The target was the CdiI immunity protein domain-containing protein from Patella caerulea.

Target sequence: MCDDMTKHFMLNCIKLFKERDSLYENILNEIDINLFNDLRNSDEDILIETLLGSRTDLMRPDQISAAEWTSFMCLVSKGLSEMWTHARDELFN

Starting nanobody, numbered sequentially along the chain: QVQLQESGGGLVQAGGSLRLSCAAAGRTSSIYAVGWFRQAPGKEREFVGTMQWNTGDTYYADSVKGRFIISRDNAKNTVYLQMNSLKPEDTAVYYCAATTSGPFSRYFYDYWGQGTQVTVSS

Predicted complex (target, then binder):
């Protein structure tokens, strides 16, 4: 189960709305729409674990190639980094 | 299930003000956030602003920040969009939308109203 700080960063912090939107827009453009809808409909803990790369149930190997998985994780890493950078800026302003 | 209905649209002169309402019905206790979106003819639907239900915290698109204010009536399941200093480029069909779970992002609003037209004349 994810802690409250991880959940706030990943899902709930309204100050990260723009950066979080960019993350999901990029994911939507990269993966199959059915896989995106599976992400959308997943439990919040499962969604977070998928984005952090600690869980692969939603991105099953029989539905996504290794190349697609690699591209997905690359996009997610970039988006999370942008969100983290913004969050740090808000703390130090 | 959440049902949303917008009202308050109309014709207003540039520089004027208009207040839209979004009435929520159904399983309203599950609402996490309400957002306002708009769509001008020939354009993609555009995010306007959102309010987190429990905290009242808001976030606005840059194009409306300082001019539009989202509020809610605590005694009713109604969210308002106060639009001030209106410009012709604010002309659009305005939609309210709600989400009950998931990330705070425009791609996670699942319940939508039918829209109300706002026309700003120059």

All structures and binding changes described here were predicted by computation, not measured.

The first step was G102N+F104R, in the binder's CDR3. The Gly102 backbone had hydrogen-bonded to target Glu44, while Phe104 lay against target Ile14 and Phe17 and made backbone bonds to Leu11 and Arg20. The pair was computed to be strongly unfavorable. No reliable pose emerged, so contacts could not explain the loss.

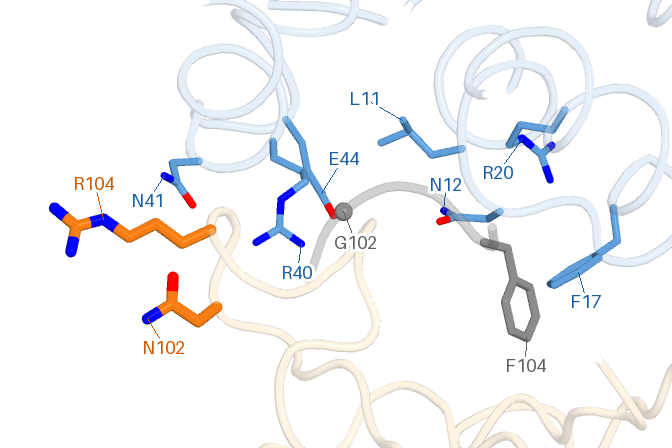
G102N+F104R overlaid on the earlier pose, with old side chains gray, new ones orange, and target residues including Leu11, Phe17 and Glu44 blue. These views use one predicted model apiece and draw its polar contacts as dashes; the text goes by what most predictions agree on, which may be fewer bonds.

G102N+Y109F changed the same glycine along with Tyr109, which only grazed target Phe17. This was computed to be unfavorable. Asn102 still bonded to target Glu44 and reached Leu11, and Phe109 brushed target Arg40, leaving no obvious cause.

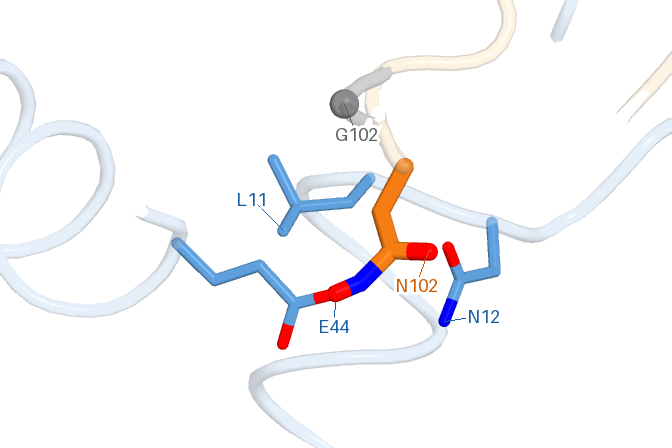
G102N beside target Leu11, Asn12 and Glu44.

G102R+Y107D replaced the glycine and Tyr107, whose ring rested on target Tyr24, Glu25 and Leu28. The prediction was strongly unfavorable, with no trustworthy pose. A carboxylate near target Glu25, replacing a ring that covered the helix, may have contributed.

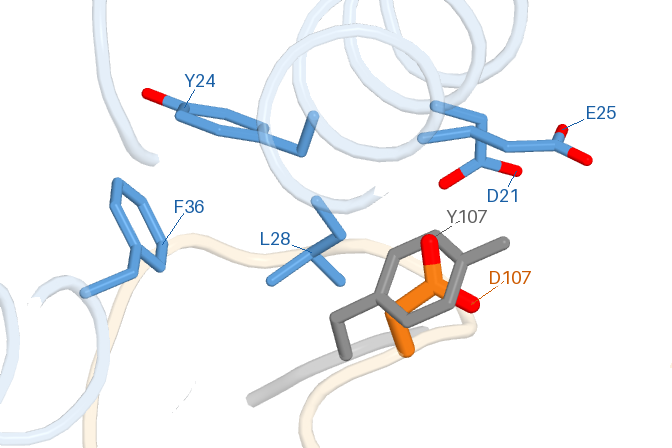
Y107D near target Tyr24, Glu25 and Leu28.

In G102P+F108L, the glycine changed together with Phe108, which contacted target Tyr24 and Arg40. Computed binding was essentially unchanged, and the starting design remained the incumbent. Pro102 met target Leu11 and Glu44, and Leu108 reached target Leu28, Ile33 and Phe36, but losses at binder positions 103 to 105 perhaps offset these gains.

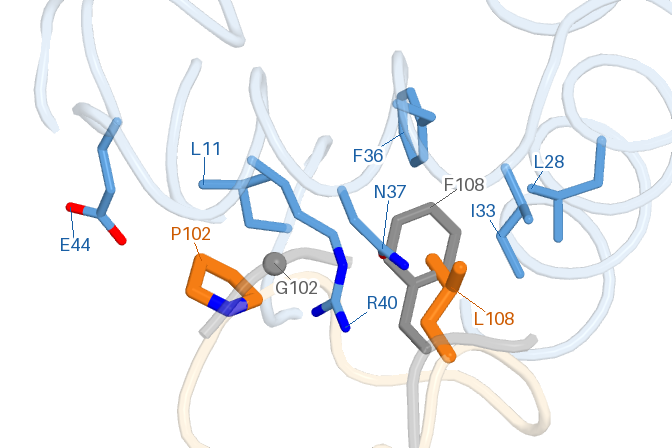
G102P+F108L near target Leu11, Phe36 and Arg40, with the old binder overlaid on the new pose.

Y32G+Y107P removed the CDR1 tyrosine that hydrogen-bonded to target Asn12, along with the ring covering target Tyr24, Glu25 and Leu28. It came out unfavorable in the calculation. Gly32 made no lasting contact, and Pro107 touched target Tyr24 and Phe36 but left Glu25 and Leu28, plausibly covering too little of that helix.

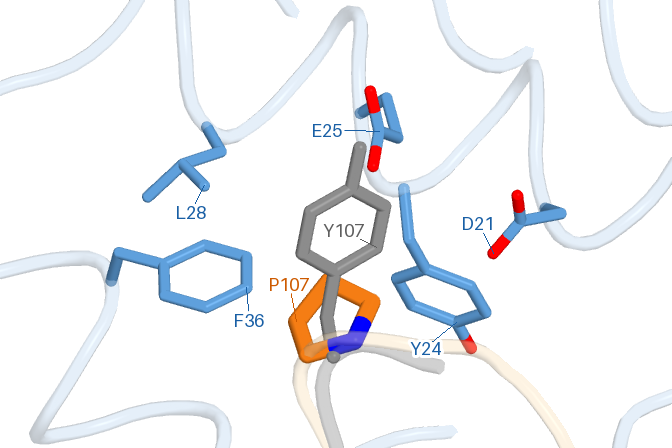
Y107P beside target Tyr24, Leu28 and Phe36.

Y32S+F104R altered the same CDR1 tyrosine and the phenylalanine lying on target Ile14 and Phe17. The combination was computed to be favorable and became the incumbent. Ser32 had no steady partner, while Arg104 leaned on target Leu11 and formed a salt bridge with target Glu44. Binder Pro103 took over the contacts with target Ile14 and Arg20. The charge pairing may have helped, although F104R had fared badly alongside G102N, and neither mutation was tested alone.

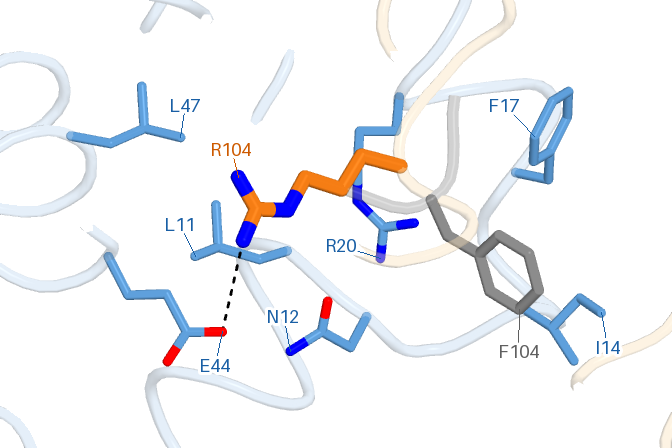
F104R among target Leu11, Ile14, Phe17 and Glu44.

G102N+Y109F was then tried on this new background, where Gly102 skimmed target Asn12 and Tyr109 sat against target Phe17. The computed effect was unfavorable. Asn102 hydrogen-bonded to target Asn12 and Glu44, and Phe109 stayed on Phe17, but binder Pro103 lost target Ile14 and Arg20. The asparagine may have made its bonds at the expense of the surrounding loop.

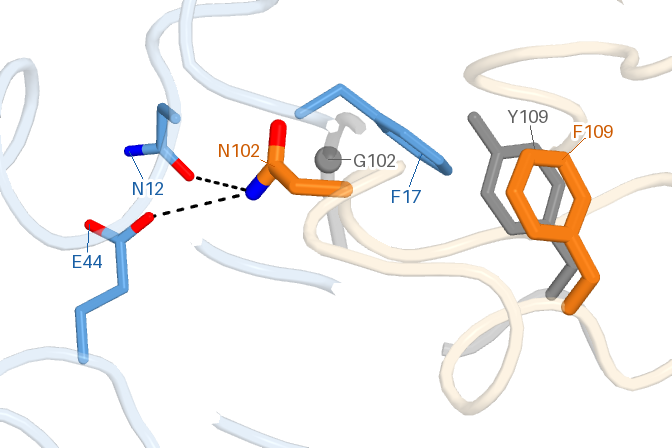
G102N+Y109F with target Asn12, Phe17 and Glu44.

P103V+Y109F replaced the proline contacting target Ile14 and Arg20, and the tyrosine on target Phe17. This step was computed to be favorable, and both mutations were carried forward. Val103 settled against target Leu11 and Tyr24, while Phe109 and framework Phe37 both met target Phe17. Arg104 gave up its salt bridge and lay along target Asn12, Cys13, Ile14 and Phe17, with backbone bonds to Leu11 and Arg20. A better hydrophobic fit seemed the likely gain, and the salt bridge was apparently dispensable.

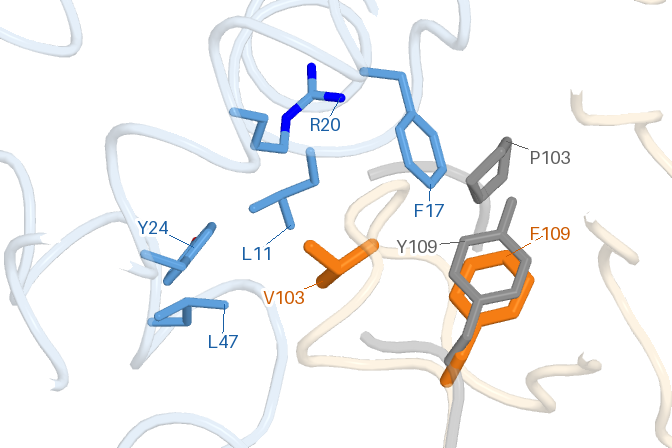
P103V+Y109F near target Leu11, Phe17 and Tyr24, with the old binder overlaid on the new pose.

V103Y+R104L exchanged the valine on target Leu11 and Tyr24 and the arginine along the target's Cys13 loop. Against the new incumbent, it was computed to be strongly unfavorable. Tyr103 left target Tyr24 for Glu44 and Leu47, and Leu104 kept the backbone bonds but lost target Cys13. The ring may have been too bulky for the valine's niche.

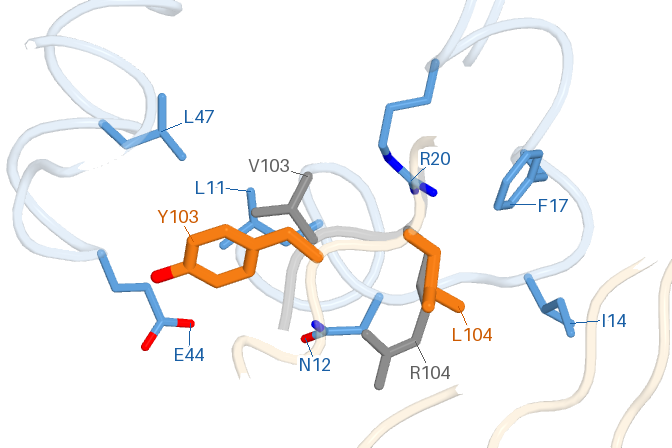
V103Y+R104L among target Leu11, Ile14, Glu44 and Leu47.

Next came R106I+F108I. Arg106 had formed a salt bridge with target Asp21 and touched Phe17, and Phe108 had contacted target Tyr24, Arg40 and Leu47. The modelled result was strongly unfavorable. No dependable pose was found, but losing a charge pair and a broad ring together was a plausible cause.

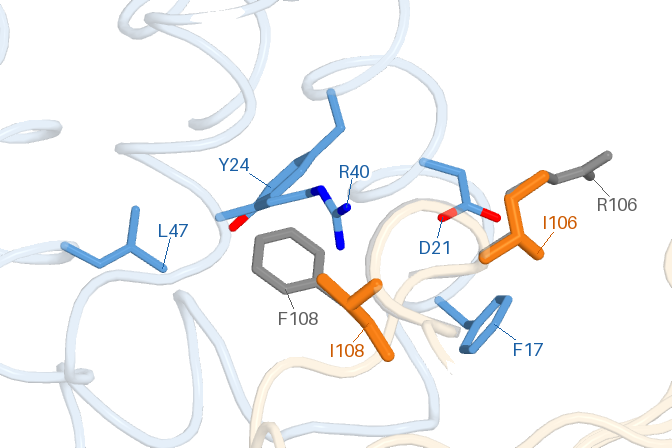
R106I+F108I near target Asp21, Tyr24 and Arg40.

V103I+F108G changed two residues that shared target Tyr24, the valine also touching Leu11 and the phenylalanine Arg40 and Leu47. It was computed to be unfavorable. Gly108 had no stable contact, and Ile103 took up the ring's former partners while leaving target Leu11, probably an incomplete repair of the gap.

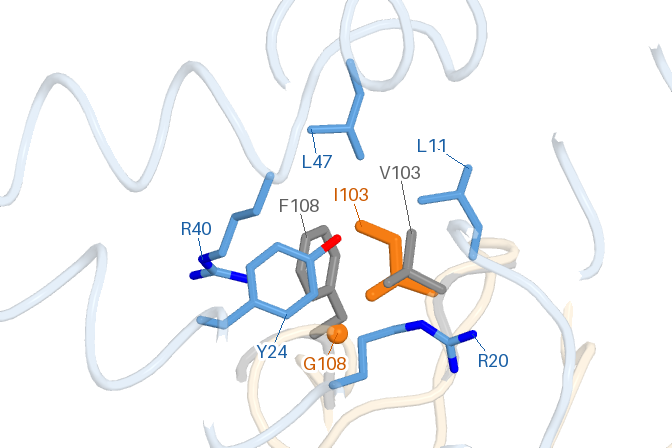
V103I+F108G with target Leu11, Tyr24, Arg40 and Leu47.

Y59R+R106L involved CDR2, where Tyr59 lay on target Ile14 and Lys15 and hydrogen-bonded to His86, as well as the arginine paired with target Asp21. The calculation was strongly unfavorable and gave no credible pose. Leucine could not keep the salt bridge, and Arg59 may have been repelled by target Lys15.

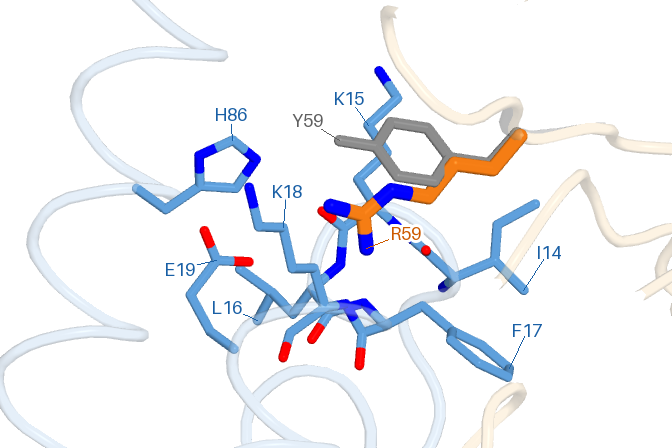
Y59R overlaid on the earlier pose, near target Ile14, Lys15 and His86.

R104I+Y107L put aliphatic side chains in place of the arginine along the target loop and the tyrosine spanning target Asp21, Tyr24, Glu25 and Leu28. The predicted change was unfavorable. Leu107 kept most of those partners and added target Phe36, whereas Ile104 lost target Cys13 and Ile14, suggesting that reach mattered at 104.

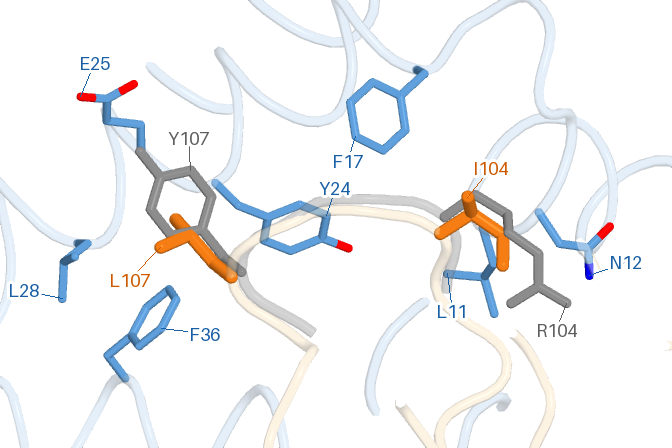
R104I+Y107L beside target Asn12, Phe17, Tyr24 and Leu28.

Y59L+Y107I replaced that same Tyr107 and the tyrosine touching target Ile14, Lys15 and His86. This too was computed to be unfavorable. Leu59 retained only target Ile14, and Ile107 shifted toward target Phe36, away from Glu25 and Leu28. The smaller side chains presumably could not span what the rings had.

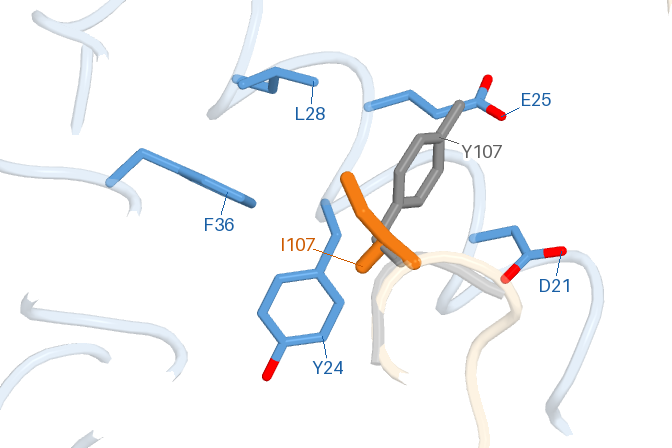
Y107I near target Tyr24, Glu25, Leu28 and Phe36.

Y59K+R104N changed two residues that converged on the target loop around Ile14. The computed outcome was strongly unfavorable. Lys59 lost target Lys15 and His86, and Asn104 lost target Cys13 and Ile14. The backbone bonds at 104 survived, so they were apparently insufficient without the side-chain packing.

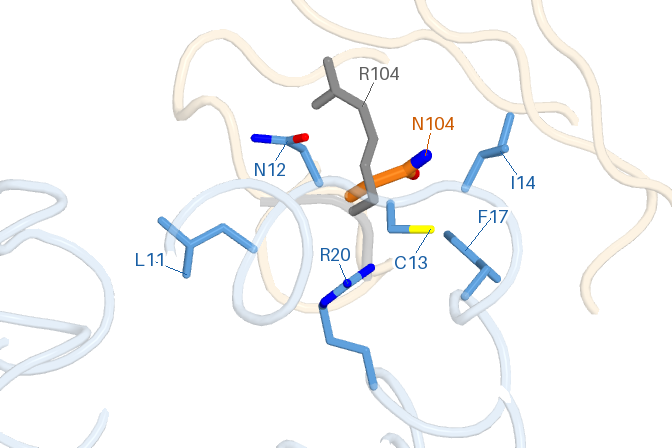
R104N with target Asn12, Cys13, Ile14 and Phe17.

Y59I+R104D revisited the same two neighbors of target Ile14, and was computed to be strongly unfavorable. Ile59 touched target Ile14 and Phe17 without bonding to His86, and Asp104, like the asparagine, fell short of target Cys13 and Ile14. Binder Phe37 and Phe109 also left target Phe17, hinting at a wider loosening.

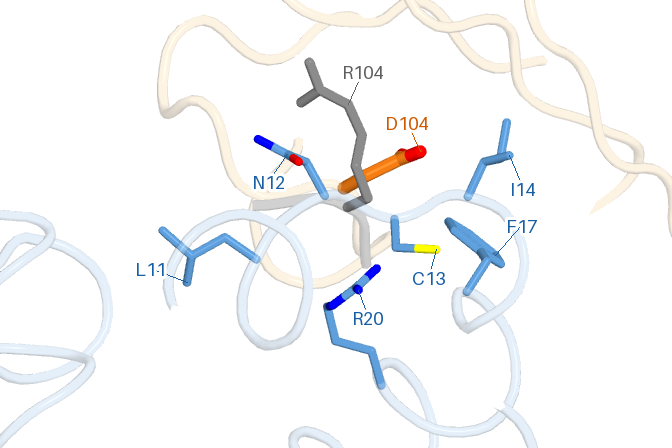
R104D beside target Leu11, Cys13, Ile14 and Arg20.

The best design overall was therefore Y32S+P103V+F104R+Y109F, computed to be much more favorable than the start, with moderate confidence in its predicted interface.

Its sequence: QVQLQESGGGLVQAGGSLRLSCAAAGRTSSISAVGWFRQAPGKEREFVGTMQWNTGDTYYADSVKGRFIISRDNAKNTVYLQMNSLKPEDTAVYYCAATTSGVRSRYFFDYWGQGTQVTVSS

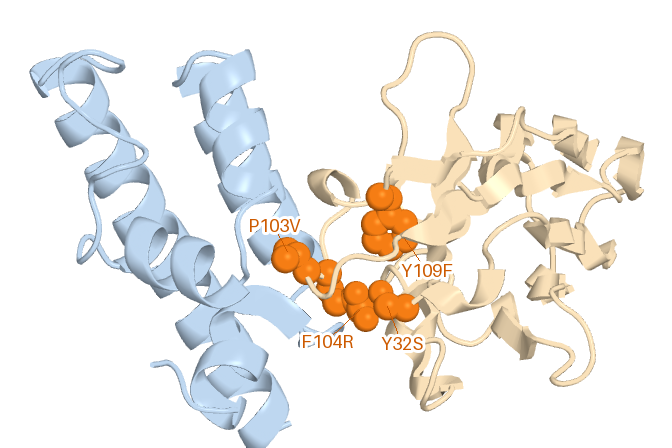
The whole final complex, with the target pale blue, the binder pale orange and the Y32S+P103V+F104R+Y109F side chains as orange spheres.

The predictions favored a binder whose CDR3 covered the target from Leu11 to Leu28, though the paired mutations made each positional preference an inference. On the binder, that meant a compact hydrophobic residue at 103 against target Leu11 and Tyr24, and a long arginine at 104 along the Cys13 loop. Arg106 paired with target Asp21, and the unmutated Asp110 with target Arg40. Tyrosines suited the broad surfaces facing 59 and 107, while 108 called for a substantial hydrophobic side chain, with leucine tolerated alongside G102P. Phe109 joined the framework rings around target Phe17, and position 32 did not need its tyrosine.

The mutations to avoid, on these predictions, were asparagine or arginine at 102, a bulky ring at 103, shorter replacements for Arg104, loss of the charge at 106, glycine at 108, and removal of the ring at 59 or 107.